# Minibinder mutations against a DUF86 domain-containing protein

The binder covers a largely helical surface of a DUF86 domain-containing protein, where hydrophobic side chains lie among acidic and basic ones. The starting minibinder, 68 residues long, meets this surface mainly through its first and third helices.

Target sequence: MSPHDRWRLQHMIEAAESTQKFIAGRERADLDRDQMLVFAIVRAVEIIGEAASKISEETRISHPAIPWKAIIGMRNRLVHAYFDIDASIVWVAVTEEIPALLRQLKTLAASEHDG

Starting binder: SALPSPENAVFYLFVDFDELDEDPLKAVREMMAILEEKIANSTDPTEIEINKRVLEAFQKKMKKRLAQ

Structure prediction before any mutation:
Amino acid sequence: MSPHDRWRLQHMIEAAESTQKFIAGRERADLDRDQMLVFAIVRAVEIIGEAASKISEETRISHPAIPWKAIIGMRNRLVHAYFDIDASIVWVAVTEEIPALLRQLKTLAASEHDG
Amino acid sequence: SALPSPENAVFYLFVDFDELDEDPLKAVREMMAILEEKIANSTDPTEIEINKRVLEAFQKKMKKRLAQ
Repeated sequence: MSPHDRWRLQHMIEAAESTQKFIAGRERADLDRDQMLVFAIVRAVEIIGEAASKISEETRISHPAIPWKAIIGMRNRLVHAYFDIDASIVWVAVTEEIPALLRQLKTLAASEHDG
Repeated sequence: SALPSPENAVFYLFVDFDELDEDPLKAVREMMAILEEKIANSTDPTEIEINKRVLEAFQKKMKKRLAQ
């Protein structure tokens, strides 16, 4: 994995960790009360998707358990789920799917360390 | 890229279903069945409501694809 791919992977990890800090101690109803929280989450998810889009195809193919296409496709569209569908969609993304992704990204980062 | 599953369901709501091949679409149908089972087996009203909204979003996208 190239140094540029490692930097982009680290950006994904940091943005995913930020979403976890933002949601810590929060409940579903907070997404209805706190638009600043929602925009912070949406922006962090956009960073994840943008960094993922810049990771080489070789690296993405080598780690097929990560849903690359879905993560990249969600970039710039999560705000539409908040406004047009349901804030519950944002809640599931940040409380269930991002933690799972974060574990996968950290495992990938650890496996790419070779001394 | 990983196929649709309960663990990435929201991520896959934003993929264009018209561009999905048959294997990802089969995985979406299987994931929707798992969501239905989660709803049926849950006693938590919040979990039920959230999973129903995710399921409904997928049902709408599947109906739109089949209409084309």

All structures and binding effects here are model predictions, and experiments might show otherwise. Each design mutates the parent sequence, meaning the best binder so far.

## Design 1: F11L

Binder Phe11, in helix 1, sits against target Pro67, Ala70, Ile71, Met74, Glu97, Ile98 and Leu101. F11L seems to hurt predicted binding badly. No reliable complex emerges, suggesting that leucine, although hydrophobic, cannot fill the ring's space.

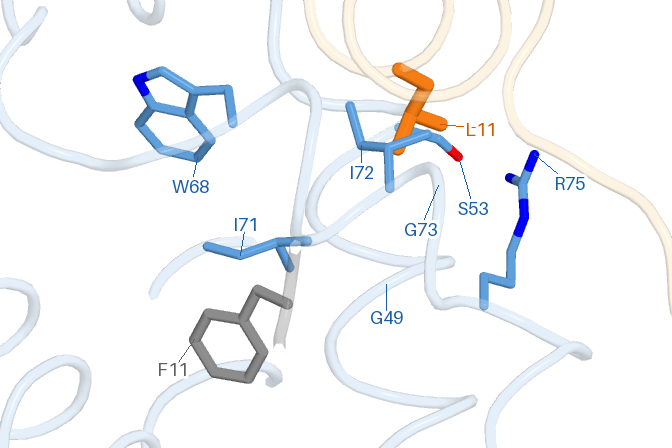
F11L overlaid on the parent's pose, with the old side chain gray, the new one orange and target residues, including Trp68 and Ile71, blue. The close-ups each come from a single predicted structure, whose polar contacts are dashed; the text follows the consensus of the predictions, so the two can differ.

## Design 2: F11N

F11N puts a small amide in place of the same ring, amid the target's hydrophobic cluster. The computed verdict is strongly detrimental. The binder has no convincing placement, probably because asparagine supplies neither the bulk nor the nonpolar surface.

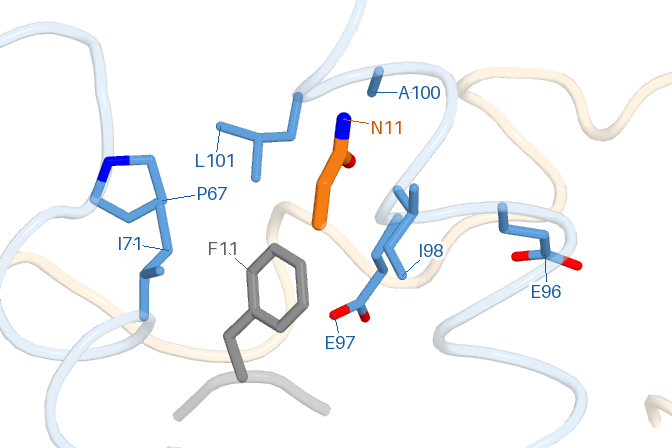
F11N overlaid on the parent's pose, near target Pro67, Ile71, Ile98 and Leu101.

## Design 3: I50Q

Binder Ile50, in helix 3, touches target Ser88 and Trp91. If I50Q is made, binding is expected to be comparable, and the parent sequence stays. Glutamine still reaches target Trp91, so this position appears to tolerate a neutral polar group.

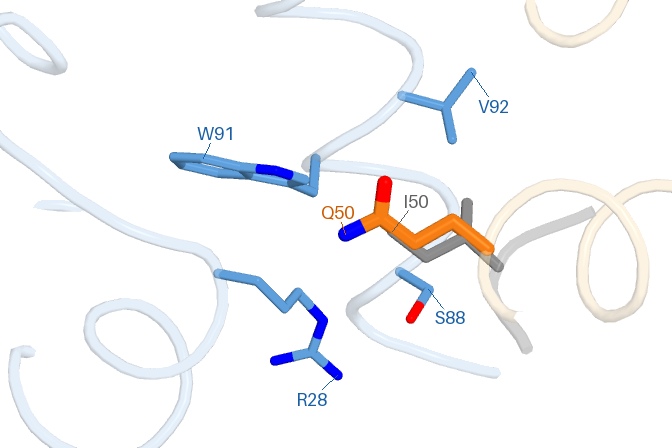
I50Q beside target Arg28, Ser88, Trp91 and Val92.

## Design 4: A2I and V54W

Binder Ala2 makes a backbone hydrogen bond with target Pro64 and touches Ala65 and Pro67. Binder Val54, in helix 3, meets target Ile89 and Val92. With A2I and V54W, the complex is predicted to form far less readily. Its arrangement is uncertain. Tryptophan may crowd the interface, but either mutation could be responsible.

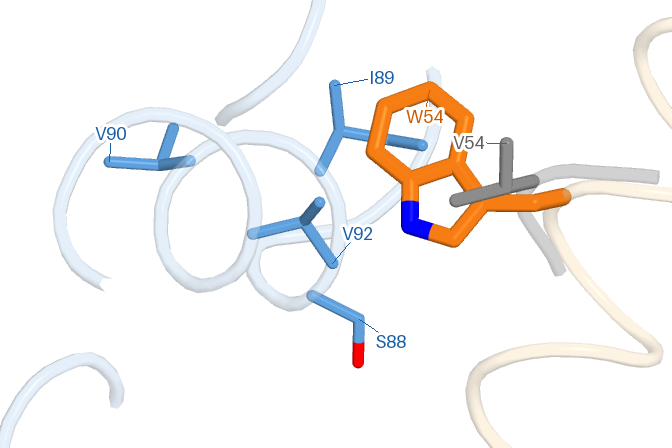
V54W overlaid on the parent's pose, near target Ser88, Ile89 and Val92.

## Design 5: V10L and V54L

Binder Val10, in helix 1, contacts target Val92, Ala93 and Glu97, while binder Val54 shares Val92. Together, V10L and V54L greatly hinder modelled binding. No dependable pose remains, perhaps because one or both leucines overfill a close fit.

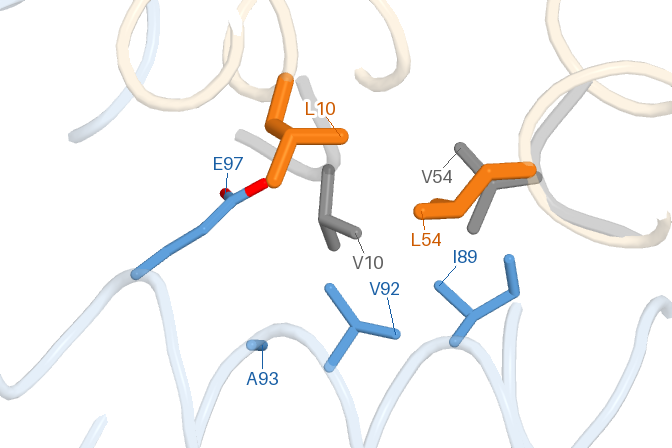
V10L and V54L overlaid on the parent's pose, near target Ile89, Val92 and Ala93.

## Design 6: N8F and E56K

Binder loop residue Asn8 grazes target Pro67 and Glu97, and binder Glu56, in helix 3, has no lasting contact. N8F with E56K seems to leave predicted affinity higher, and both enter the parent sequence. Phe8 lies against target Pro67, Ala100 and Leu101, although binder Ala2 loses its contacts. Lys56 finds no partner, making added hydrophobic burial the likelier, though unisolated, cause.

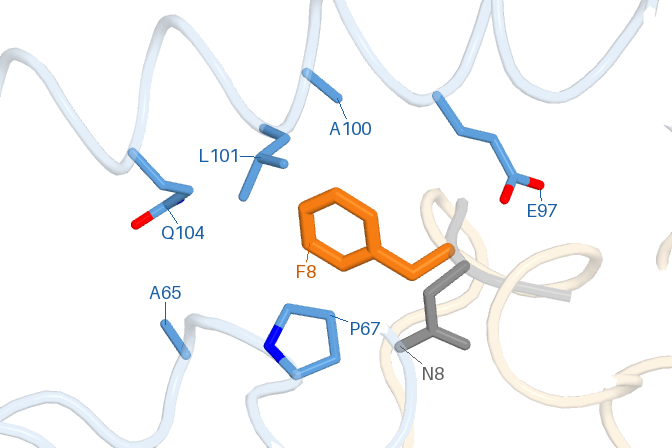
N8F beside target Pro67, Ala100 and Leu101.

## Design 7: L13G and I50L

Binder Leu13, in helix 1, touches target Ile89, and binder Ile50 now meets target Arg28, Ser88 and Trp91. L13G with I50L appears to hurt computed binding severely. The binder cannot be placed reliably. Glycine removes a side chain and may loosen the helix, though Leu50 could also contribute.

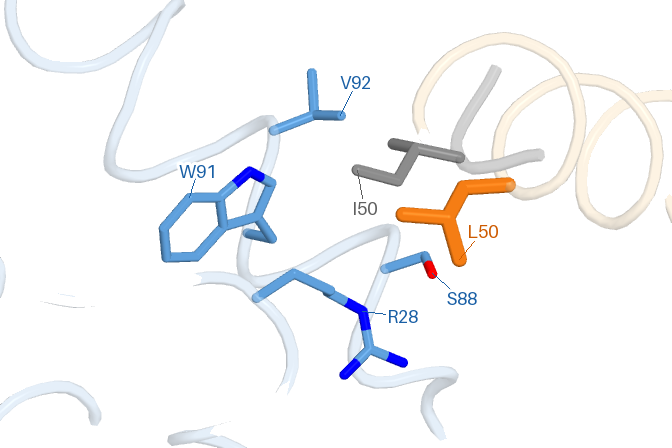
I50L overlaid on the parent's pose, near target Arg28, Ser88 and Trp91.

## Design 8: E7K and P24E

Binder loop residue Glu7 rests on target Ala100, while binder Pro24, in helix 2, has no regular partner. The predicted verdict on E7K with P24E is beneficial, and both are kept. Glu24 forms a salt bridge with target Lys69, and Lys7 brushes target Glu97. Better charge matching at either site could explain the gain.

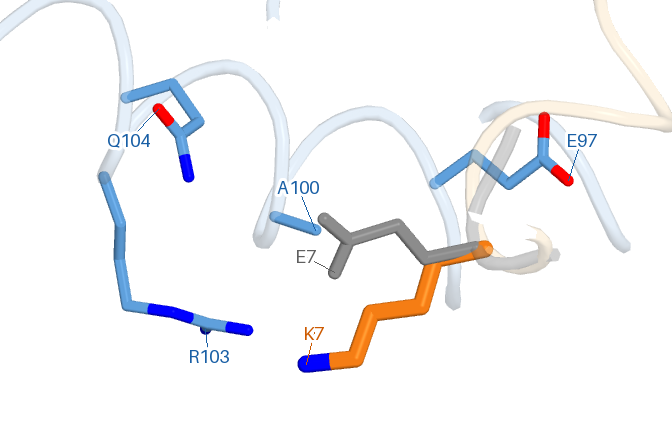
E7K beside target Glu97, Ala100 and Arg103.

## Design 9: V10N

Binder Val10 touches target Val92, Ala93 and Glu97, and its backbone hydrogen-bonds to Glu97. If V10N is made, binding is expected to be better, so it joins the parent sequence. Asn10 adds hydrogen bonds to target Glu96 and Glu97. These apparently outweigh the backbone bonds to Glu97 lost by binder Ala9 and Phe11.

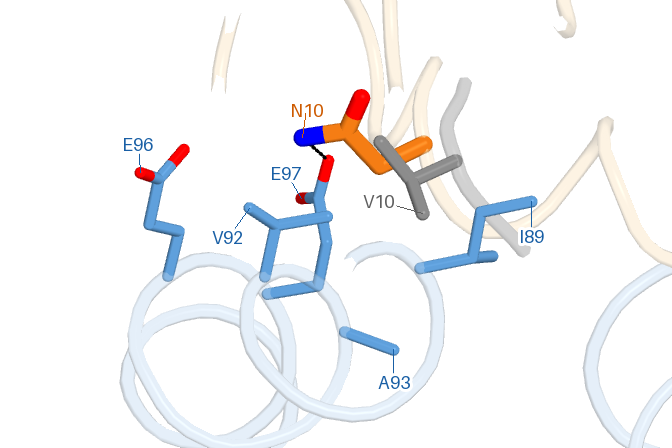
V10N beside target Val92, Glu96 and Glu97.

## Design 10: K7E

Binder Lys7 currently has no persistent target contact. Upon the reversal K7E, the modelled complex forms less readily. Glu7 regains target Ala100, but binder Asn10 loses its hydrogen bond to target Glu96. A negative charge probably suits this acidic neighbourhood poorly.

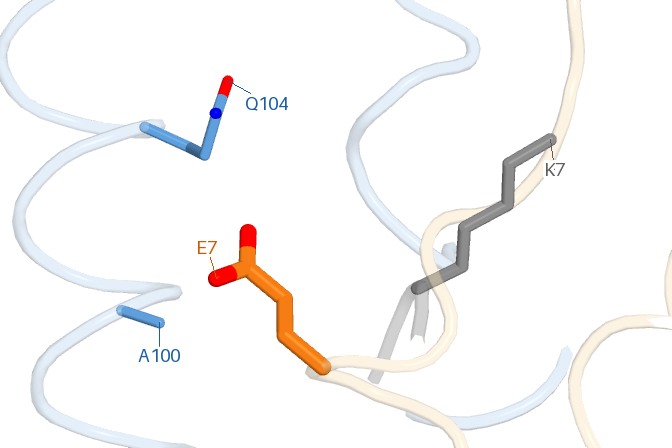
K7E beside target Ala100 and Gln104.

## Design 11: I50R and R53D

In binder helix 3, Ile50 touches target Arg28 and Trp91, while binder Arg53 pairs with target Asp86 and contacts Ser88. I50R with R53D greatly hinders predicted binding. Arg50 gains a salt bridge to target Glu96, but Asp53 only skims Ser88. Losing the Asp86 pairing, the Trp91 packing or both may be the cause.

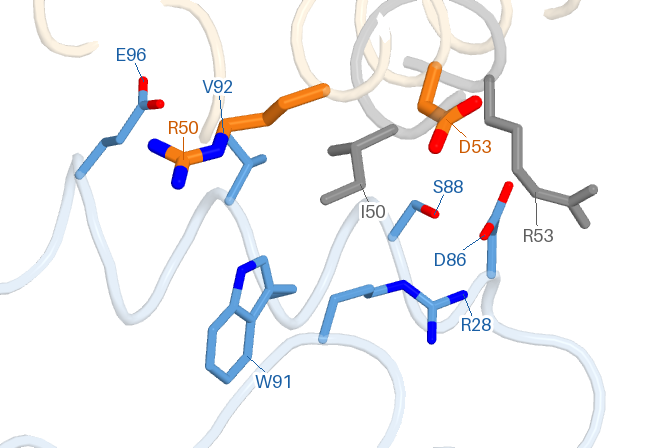
I50R and R53D beside target Arg28, Asp86, Trp91 and Glu96.

## Design 12: L20R

Binder loop residue Leu20 makes only glancing contact with target Lys69. It would seem that L20R leaves computed affinity much lower. Arg20 finds no stable partner, and binder Phe11 trades target Ala93 and Leu101 for Ile71. The local contacts do not explain so large a loss.

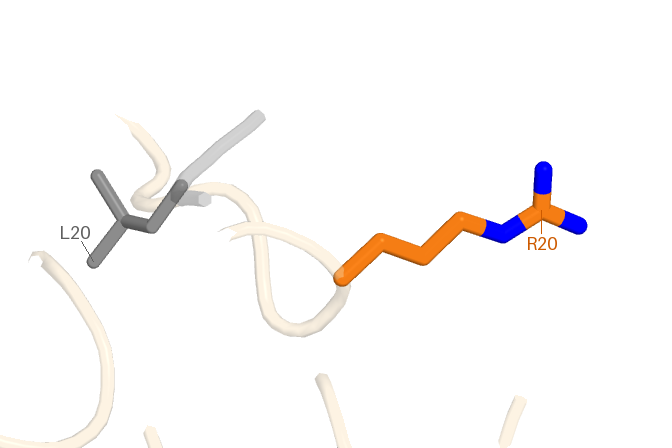
L20R, with the parent binder overlaid on the new pose and no target residue near enough to draw.

## Design 13: F8I and V15F

Binder Phe8 contacts target Pro67, Glu97, Ala100, Leu101 and Gln104, and binder loop residue Val15 touches target Ala70. F8I with V15F seems to hurt modelled binding sharply. No trustworthy pose results. Isoleucine may cover less surface, or the ring at position 15 may lack room.

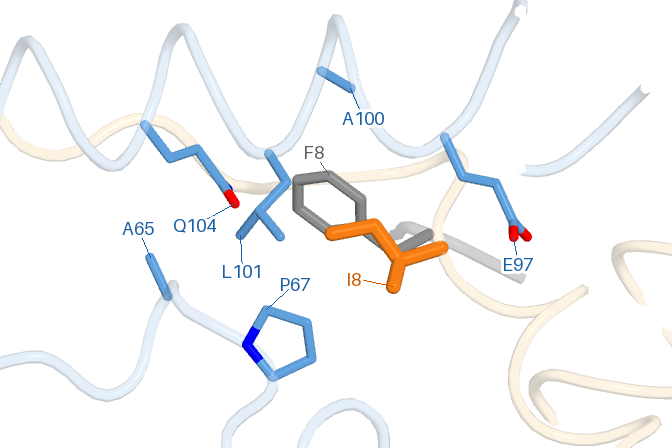
F8I beside target Pro67, Ala100, Leu101 and Gln104.

## Design 14: N10V and M31K

Binder Asn10 hydrogen-bonds to target Glu96 and Glu97, while binder Met31, in helix 2, has no sustained contact. N10V with M31K is computed to be beneficial, and both carry forward. Lys31 forms salt bridges with both glutamates, and binder Ala9 and Phe11 recover their backbone bonds to Glu97. Since valine previously trailed asparagine, the lysine plausibly drives the gain, though it is not tested alone.

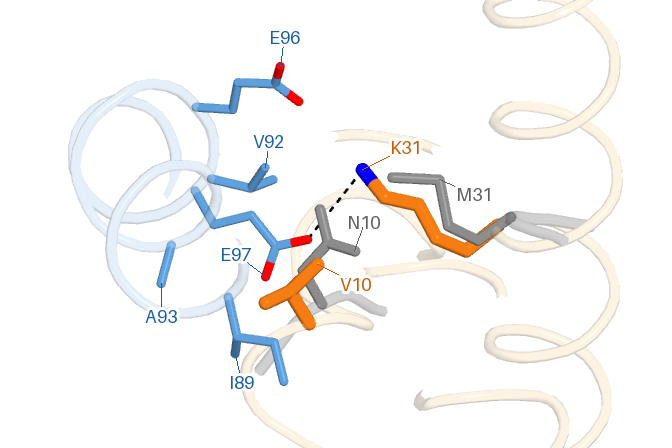
N10V and M31K beside target Ala93, Glu96 and Glu97.

## Design 15: V10L and E19Q

Binder Val10 meets target Ala93 and Glu97, and binder loop residue Glu19 makes a backbone hydrogen bond to target Lys69. With V10L and E19Q, binding is expected to be poorer. Gln19 keeps that bond. Leu10 adds target Ile89 and Val92, but binder Phe11 loses target Ala93 and Leu101, so leucine may displace its neighbour. Removing a negative charge near Lys69 could also matter.

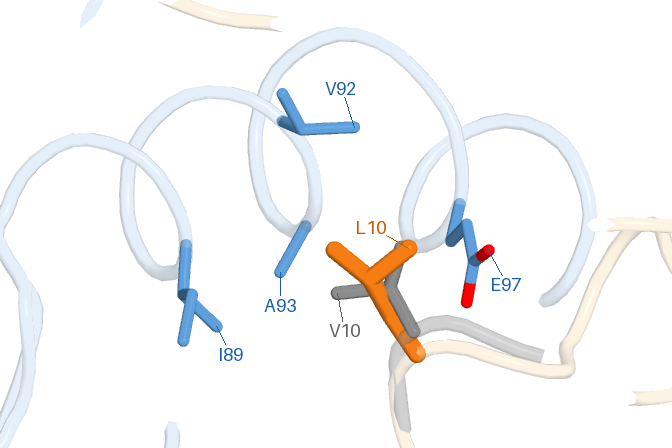
V10L beside target Ile89, Val92, Ala93 and Glu97.

## Design 16: V10P and K38R

Binder Val10 bonds through its backbone to target Glu97, and binder Lys38, in helix 2, pairs with target Glu96. Upon V10P and K38R, the predicted complex forms far less readily. Arg38 preserves its salt bridge, but Glu97 loses its backbone bonds from binder positions 9 and 10 and its bridge to binder Lys31. Proline's lack of an amide hydrogen is a likely reason.

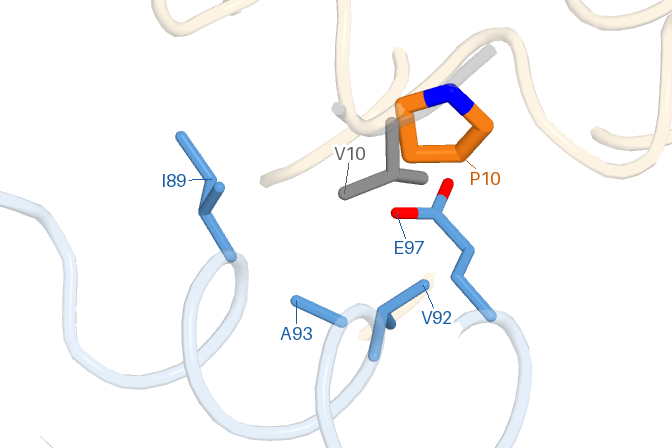
V10P beside target Val92, Ala93 and Glu97.

## Design 17: F8N and F14H

Binder Phe8 covers target Pro67, Ala100, Leu101 and Gln104. Binder Phe14, in helix 1, covers target Met74, Arg77, Ile85 and Ile89. F8N with F14H strongly hinders computed binding. Asn8 retains Pro67 and hydrogen-bonds to Gln104, while His14 touches only target Met74 and Leu78. Reduced hydrophobic burial at either site could account for this.

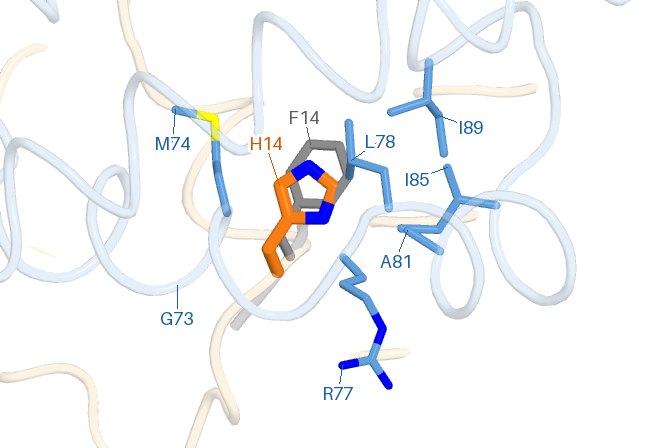
F14H beside target Met74, Arg77, Leu78 and Ile89.

## Design 18: F8G

F8G removes the binder ring lying on target Pro67, Ala100, Leu101 and Gln104. This appears to leave predicted affinity lower. Gly8 gains a backbone bond to target Glu97, while binder Val10 and Phe11 lose theirs. Lost packing and a more flexible loop are plausible causes.

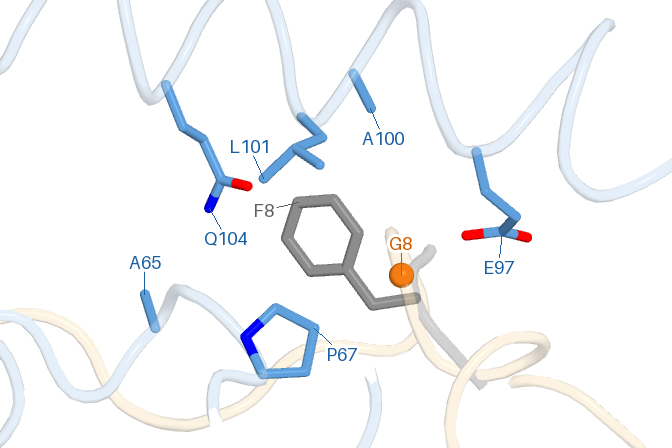
F8G beside target Pro67, Glu97, Ala100 and Leu101.

## Design 19: D21I

Binder loop residue Asp21 has no consistent target contact. D21I seems not to matter for modelled binding and is not kept. Ile21 only brushes target Lys69, presumably burying little surface.

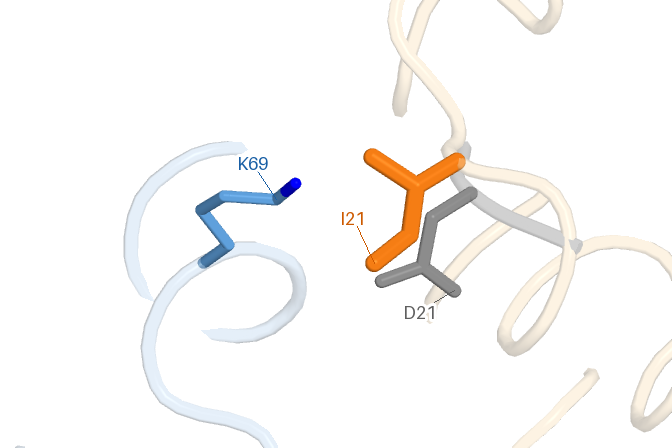
D21I beside target Lys69.

## The resulting binder and what the target favors

Design 14 is the best overall, carrying E7K, N8F, P24E, M31K and E56K. Its interface is confidently modelled, and its predicted binding is far better than the starting binder's.

Final sequence: SALPSPKFAVFYLFVDFDELDEDELKAVREKMAILEEKIANSTDPTEIEINKRVLKAFQKKMKKRLAQ

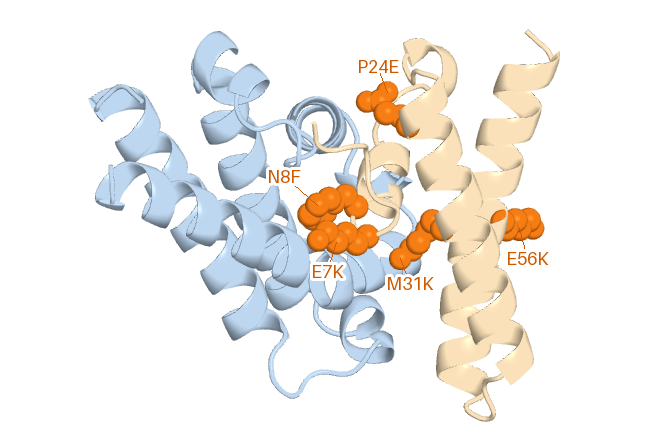
The final complex, with the target pale blue, the binder pale orange and side chains that differ from the start as orange spheres.

The predictions favor an aromatic core. Binder Phe11 fills the hydrophobic patch around target Met74, Ile98 and Leu101, where neither leucine nor asparagine substitutes. Binder Phe8 extends that cover across target Pro67 and Ala100. Binder Leu13, Phe14 and Val54 pack around target Ile89 and look worth retaining, although they change only in paired mutations.

Around this core, the predictions favor complementary charge. Target Glu96 and Glu97 pair with binder Lys31, and Glu96 also with binder Lys38, while lysine outperforms glutamate at binder position 7. Binder Glu24 answers target Lys69, and binder Arg53 answers target Asp86. Binder position 10 suits a compact valine or asparagine with its backbone free to bond to target Glu97, and binder position 50 accepts isoleucine or glutamine against target Trp91.

The predictions disfavor removing the core rings and placing arginine at binder position 20. With less certainty, because the evidence comes from pairs, they also disfavor leucine or proline at 10, glycine at 13, an acid at 53 and larger side chains at 15 or 54.